Biochemist: The target is a protein of the phosphotransferase system HPr family: MPLERLVTVTNPLGLHARPSARLVTVVNQFKSRVLLRRADDPNFVDAGSILSVMFLAAARGTPLVIRVEGEDEAAAMAAVVALFSEGQESSHVF
The starting binder is this nanobody, numbered sequentially along its chain: QVQLQESGGGLVQAGGSLRLSCAASGHSISNYNIGWFRQAPGKEREFVGAILTIVDFASYADSVKDRFTISRDNAKNTVYLEMNNLKPEDTAVYYCAAKDPDAPGIGDEDNYAYWGQGTQVTVSS

Structural biologist: Every structure and outcome here comes from a computational prediction, not from an assay.

Biochemist: The binder's Val55, in CDR2, rests against target Ala82 and Leu83. What does p.Val55Tyr do to predicted affinity?

Structural biologist: It reduces it sharply, and no reliable binding pose emerges. A tyrosine ring is probably too bulky against this helix. The starting design remains the incumbent.

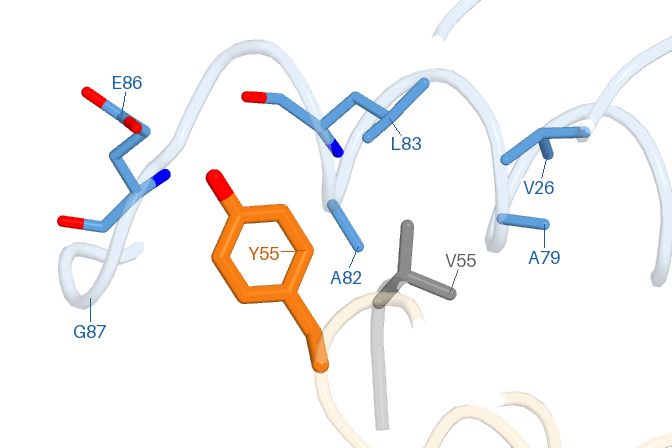
p.Val55Tyr overlaid on the earlier pose near target Ala82 and Leu83, with the old side chain gray, the new one orange and target residues blue. Throughout, dashed lines are the polar contacts of just the one model drawn; the discussion ignores those that don't recur across predictions.

Biochemist: In CDR3, Lys99 hydrogen-bonds to target Gln29, while Ile106 packs against that glutamine and bonds with it backbone to backbone. What is your verdict on p.Lys99Leu + p.Ile106His?

Structural biologist: Very unfavourable; predicted binding plunges, with no dependable pose. Leucine's side chain cannot hydrogen-bond, and histidine is more polar than isoleucine, so either could be responsible.

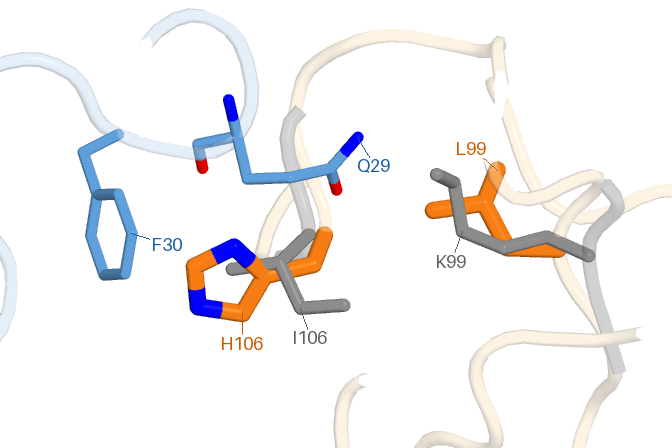
p.Lys99Leu + p.Ile106His beside target Gln29 and Phe30.

Biochemist: Gly105, also in CDR3, shares a backbone hydrogen bond with target Asn28. Does p.Gly105Lys outperform the incumbent?

Structural biologist: No, predicted binding is on par, so it isn't kept. Lysine preserves that bond, lies against the target's loop residues Phe30 and Lys31, and hydrogen-bonds to Phe30's backbone. Placing a positive charge near Lys31 may cancel those gains.

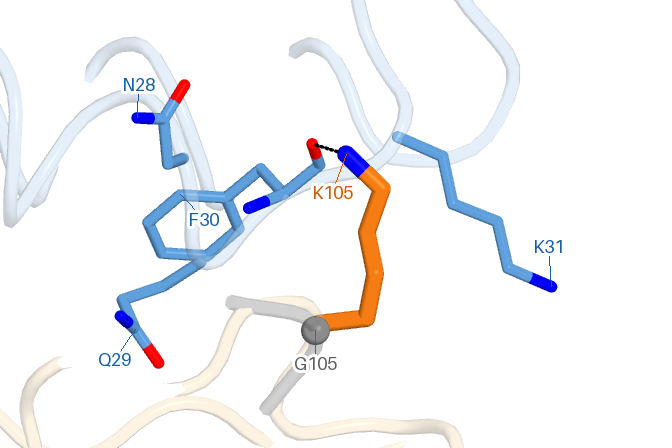
p.Gly105Lys with target Asn28, Phe30 and Lys31.

Biochemist: Val55 touches target Ala82 and Leu83, and Ala103's backbone bonds to target Gln29. Should I expect better or worse binding from p.Val55Ile + p.Ala103Val?

Structural biologist: Neither; it is predicted to be about the same, and the incumbent stays. Ile55 keeps Leu83 and trades Ala82 for target Val26, while Val103 retains the backbone bond. Modest hydrophobic enlargements seem tolerated, at least together.

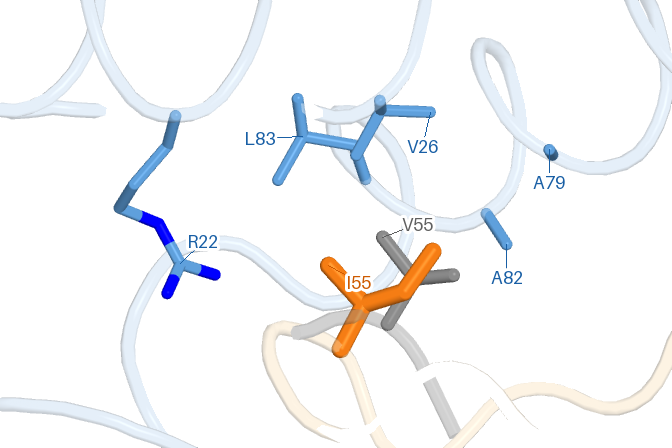
p.Val55Ile near target Val26, Ala82 and Leu83.

Biochemist: What does p.Lys99Gln do to affinity, replacing only the lysine that bonds to target Gln29?

Structural biologist: It greatly reduces predicted affinity, leaving no trustworthy pose. Glutamine can donate hydrogen bonds, so polarity alone appears insufficient. Lysine's reach or charge probably matters.

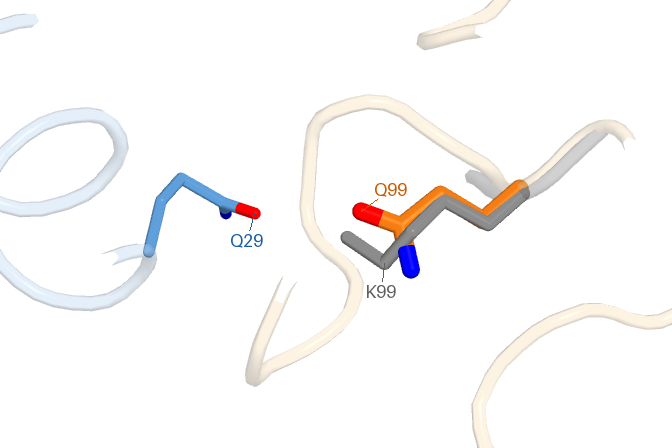
p.Lys99Gln overlaid on the earlier pose beside target Gln29.

Biochemist: Back at Gly105, with its backbone bond to target Asn28, how do you judge p.Gly105Tyr?

Structural biologist: Favourable; predicted binding goes up, and this becomes the incumbent. The bond persists, and tyrosine settles against target Phe30 and Lys31. The binder's Ile106 also reaches Phe30, although Pro104 eases away from Asn28. An uncharged ring plausibly suits both the phenyl group and the lysine's hydrocarbon stem.

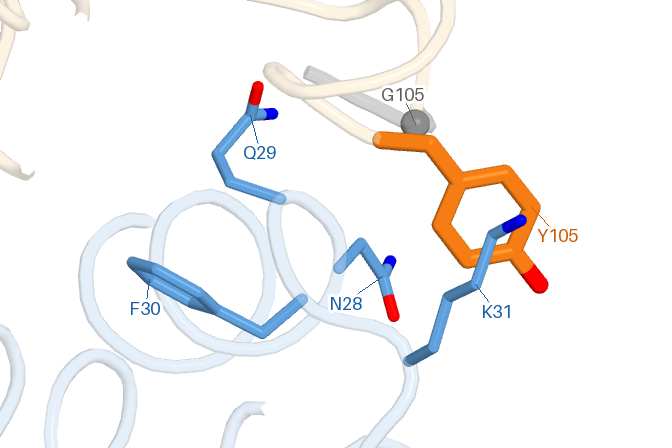
p.Gly105Tyr with target Asn28, Phe30 and Lys31.

Biochemist: Ile54, in CDR2, contacts target Arg22 and Thr25, and its backbone hydrogen-bonds to Arg22. Is it correct that p.Ile54Leu beats the incumbent?

Structural biologist: Correct; it is predicted to bind better and is carried forward. Leucine keeps the bond and the Thr25 contact but stops packing against Arg22. The binder's Val55 gains target Val26, and Phe57 shifts from target Ala82 toward Ala75. Leucine's different branching may let CDR2 seat better, though the contacts give no clear explanation.

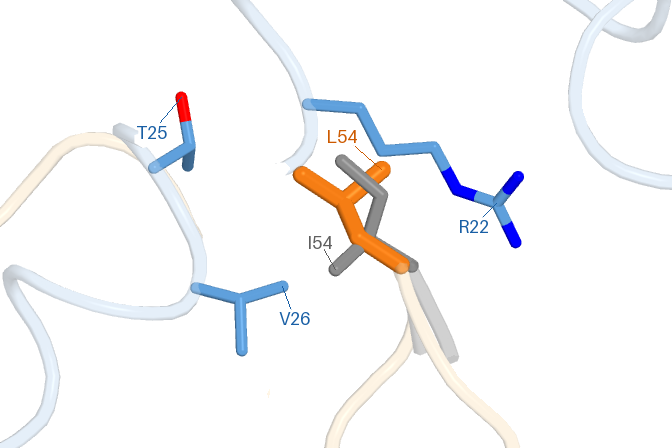
p.Ile54Leu beside target Arg22, Thr25 and Val26.

Biochemist: Phe57, in CDR2, covers target Phe30, Ala75, Ala78 and Ala79, and Lys99 bonds to target Gln29. Would p.Phe57Trp + p.Lys99Ser be a better or worse binder to order?

Structural biologist: Far worse in the prediction, with no credible pose. Serine is probably too short to reach Gln29. Since losing Lys99 could suffice, this says little about tryptophan.

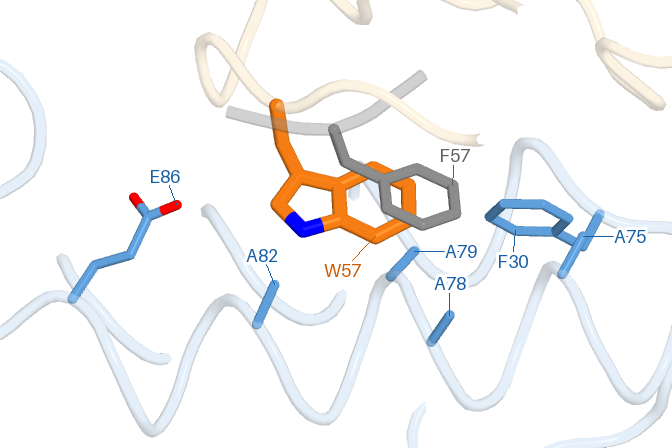
p.Phe57Trp near target Phe30, Ala75, Ala78 and Ala79.

Biochemist: Pro104, in CDR3, only grazes target Asn28 and Gln29, next to Lys99's bond with Gln29. What does p.Lys99Leu + p.Pro104Thr do to affinity?

Structural biologist: It lowers predicted affinity drastically, again without a settled pose. Removing proline might loosen the loop, but Lys99 is the stronger suspect, given the result with glutamine alone.

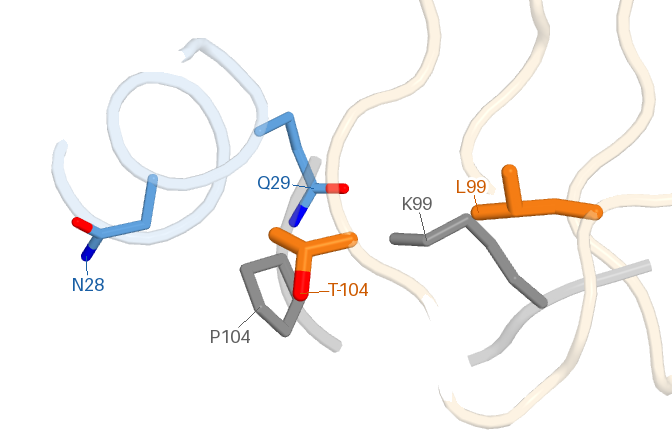
p.Lys99Leu + p.Pro104Thr beside target Asn28 and Gln29.

Biochemist: Neither Gly107 nor Asp110, both in CDR3, touches the target consistently. What verdict would you give p.Gly107Ser + p.Asp110Glu?

Structural biologist: Favourable; predicted binding rises, making this the incumbent. Ser107 just brushes target Lys31, and Glu110 still has no stable contact. However, the binder's unchanged Asp108 now forms a salt bridge with Lys31. The pair may reposition the loop to bring those charges together, but I can't credit either mutation individually.

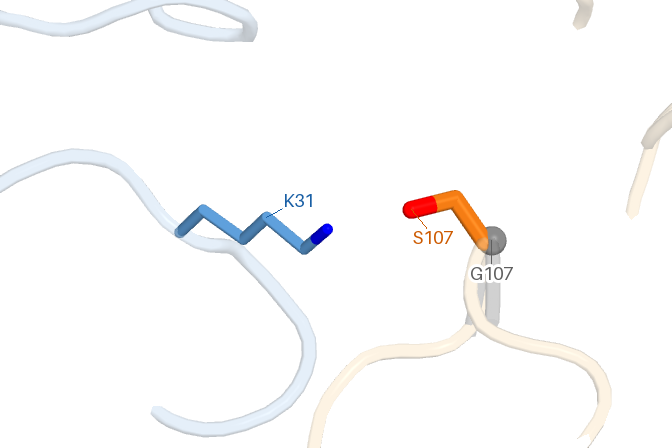
p.Gly107Ser beside target Lys31.

Biochemist: Phe57 spans target Phe30, Ala75, Ala78 and Ala79, while Pro104 skims target Asn28 and Gln29. Does p.Phe57Met + p.Pro104Leu outperform the incumbent?

Structural biologist: No, it is predicted to underperform badly. Leu104 packs against Asn28, but Met57 retains only Ala78 and Ala79. CDR2 also loses backbone bonds from Leu54 to target Arg22 and from Asp56 to target Glu86. A flexible methionine may anchor that loop less well than a ring, although the proline replacement could contribute.

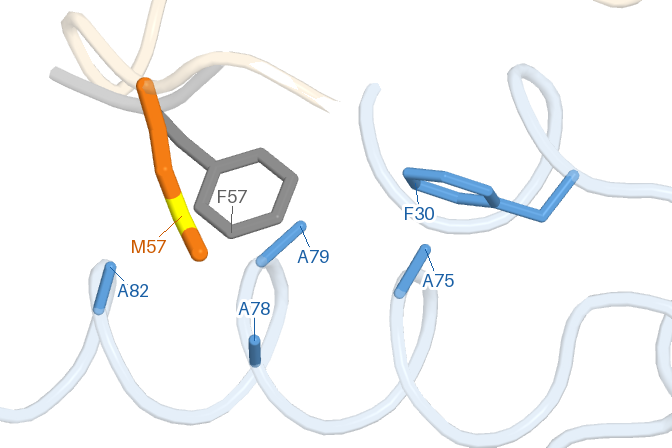
p.Phe57Met near target Phe30, Ala75, Ala78 and Ala79.

Biochemist: Asn33, in CDR1, hydrogen-bonds to target Gln29. Should p.Asn33Ser bind better or worse?

Structural biologist: Worse; predicted binding drops. Serine makes no lasting target contact, and the binder's Leu52 loses touch with target Phe30. The shorter side chain presumably falls short of Gln29.

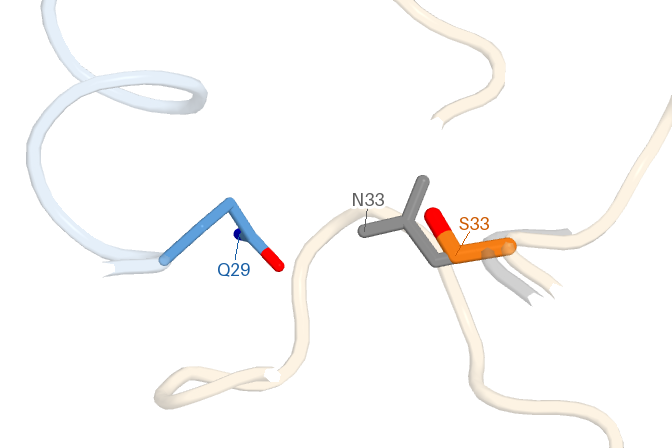
p.Asn33Ser beside target Gln29.

Biochemist: Tyr105 lies against target Phe30 and Lys31 and bonds to Asn28's backbone. What does the reversion p.Tyr105Gly do to affinity?

Structural biologist: It cuts predicted affinity steeply. The backbone bond survives and Pro104 returns to Asn28, but the ring's packing disappears, along with Ile106's contact with Phe30. That supports the side chain as the source of tyrosine's benefit.

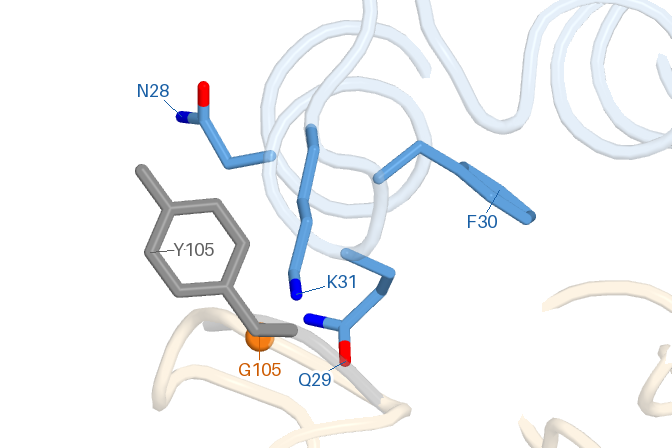
p.Tyr105Gly with target Asn28, Phe30 and Lys31.

Biochemist: And your verdict on p.Tyr105Glu, which puts an acid where the ring meets target Phe30 and Lys31?

Structural biologist: Unfavourable; predicted binding goes down. Glutamate keeps the Asn28 backbone bond, packs against Lys31 and forms a salt bridge with it, but abandons Phe30. The charge pair apparently cannot make up for the aromatic packing.

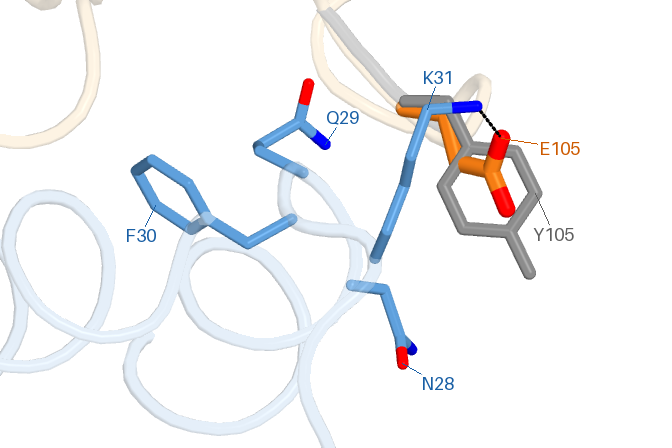
p.Tyr105Glu with target Asn28, Phe30 and Lys31.

Biochemist: Does p.Lys99Gly, removing the side chain that bonds to target Gln29, outperform the incumbent?

Structural biologist: No, it falls far behind in predicted binding. Glycine has no persistent target contact, and the binder's Asn33 and Ala103 also lose their bonds to Gln29, although Tyr105 gains a backbone bond there. Lys99 seems to organise the network around that glutamine.

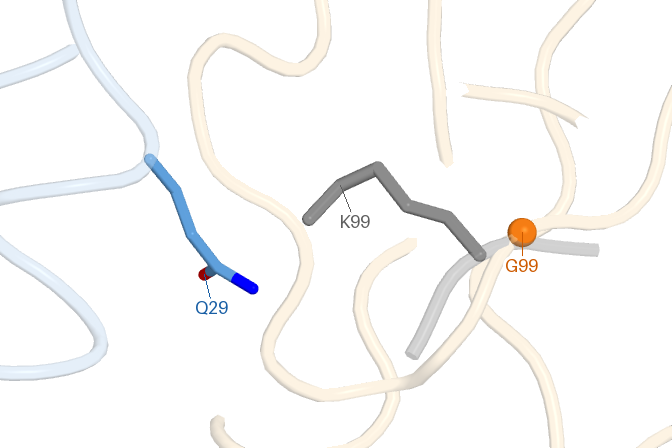
p.Lys99Gly beside target Gln29.

Biochemist: Phe57 and Tyr105 both touch target Phe30, with Phe57 also covering Ala75, Ala78 and Ala79, and Tyr105 contacting Asn28 and Lys31. Is p.Phe57Tyr + p.Tyr105Ser a better or worse prospect?

Structural biologist: Much worse for predicted binding. Tyr57 keeps the alanines and Ser105 keeps the Asn28 backbone bond, but neither reaches Phe30, and the packing from 105 onto Lys31 goes. Losing the ring at 105 could explain this, so the added hydroxyl's effect at 57 is unresolved.

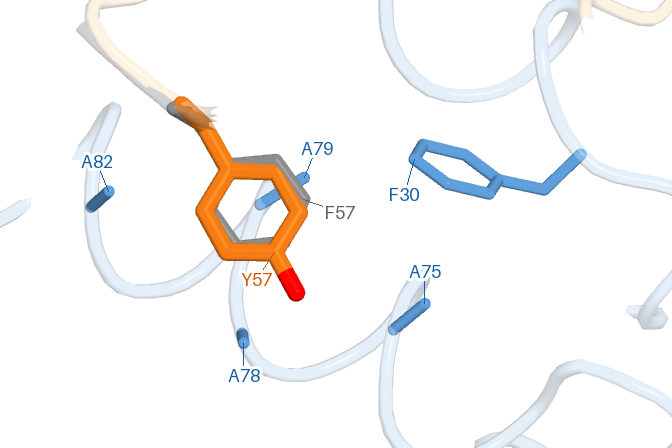
p.Phe57Tyr near target Phe30, Ala75, Ala78 and Ala79.

Biochemist: Ser59, in CDR2, makes only glancing contact with target Phe30 and Ala75. What does p.Ser59Thr do to affinity?

Structural biologist: It leaves predicted affinity essentially alone, and isn't kept. Threonine merely grazes Ala75, and the binder's Ile106 slips off Phe30. This peripheral position probably has room for an extra methyl group but little use for it.

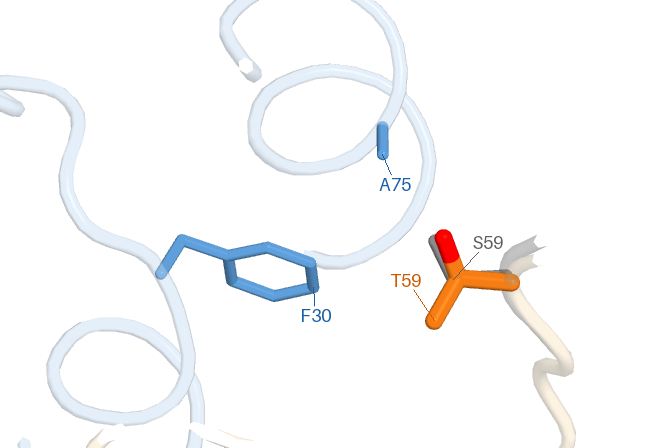
p.Ser59Thr near target Phe30 and Ala75.

Biochemist: Asp56, in CDR2, bonds through its backbone to target Glu86, placing like charges close together. How do you rate p.Asp56Glu?

Structural biologist: Neutral; predicted binding is flat, so aspartate stays. Both the bond and the neighbouring negative charges remain, which probably explains why lengthening the acid changes little.

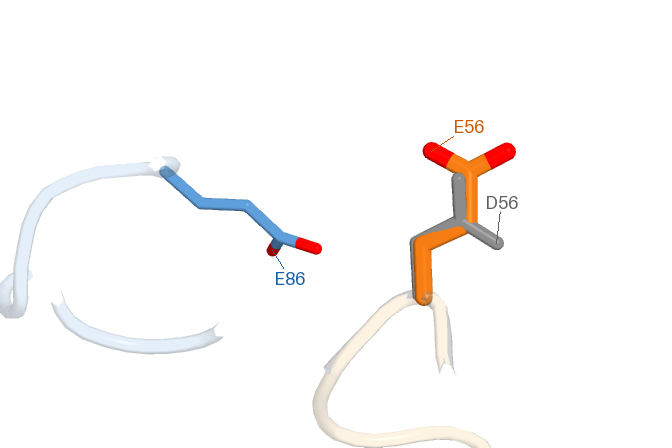
p.Asp56Glu beside target Glu86.

Biochemist: Tyr105 contacts target Asn28, Phe30 and Lys31, and Ser107 lightly touches Lys31. Does p.Tyr105Gln + p.Ser107Gln outperform the incumbent?

Structural biologist: No, it is predicted to bind less well. Gln105 keeps Asn28 and Lys31 but loses Phe30, while Gln107 only brushes target Lys31 and Asp72. The missing ring is the likelier cause, though the mutations aren't separated here.

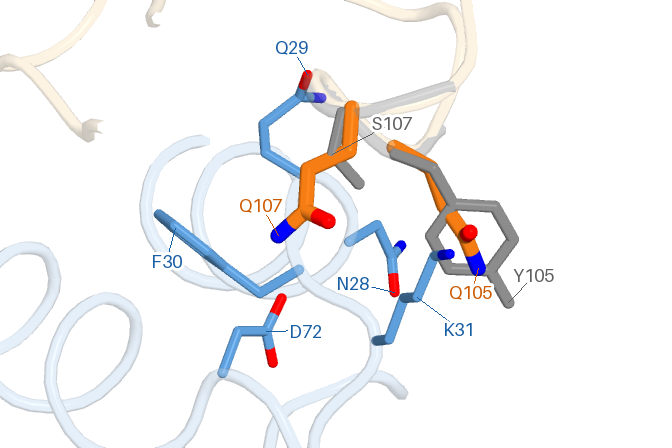
p.Tyr105Gln + p.Ser107Gln near target Asn28, Phe30, Lys31 and Asp72.

Biochemist: Which design is best overall?

Structural biologist: The incumbent, carrying p.Ile54Leu + p.Gly105Tyr + p.Gly107Ser + p.Asp110Glu. It has a confidently modelled interface and is predicted to bind far better than the starting design.
Its sequence is: QVQLQESGGGLVQAGGSLRLSCAASGHSISNYNIGWFRQAPGKEREFVGAILTLVDFASYADSVKDRFTISRDNAKNTVYLEMNNLKPEDTAVYYCAAKDPDAPYISDEENYAYWGQGTQVTVSS

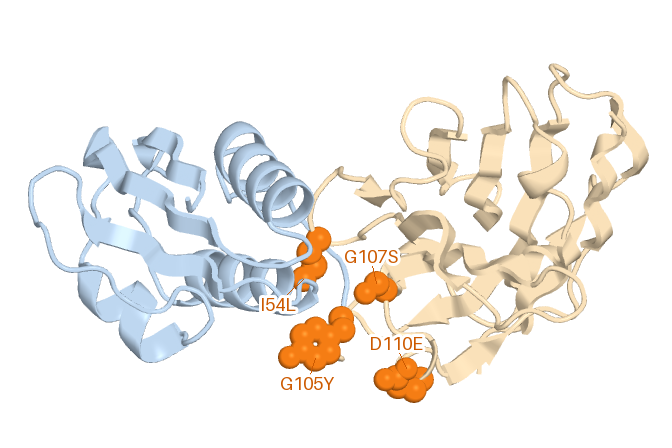
The final complex, with the target pale blue, the binder pale orange and side chains that differ from the start shown as orange spheres.

Biochemist: What does this target want from a binder?

Structural biologist: The predictions favour a polar network around target Gln29, supplied by the binder's Lys99 and Asn33 and the backbones of Pro101, Ala103 and Ile106. Beside it, target Phe30 and Lys31 suit an aromatic ring at 105, with Asp108 pairing with Lys31 in a loop carrying Ser107 and Glu110.

Along the target's helices, they favour hydrophobic side chains from CDR2: leucine at 54 against Thr25, a compact branched residue at 55 against Val26 and Leu83, and phenylalanine at 57 across Phe30 and the alanine patch. Backbone bonds to target Arg22 and Glu86 accompany that packing.

They argue against replacing Lys99, shortening Asn33, putting a bulky ring at 55, or exchanging Tyr105 for a small or flexible polar residue, even one that adds a salt bridge.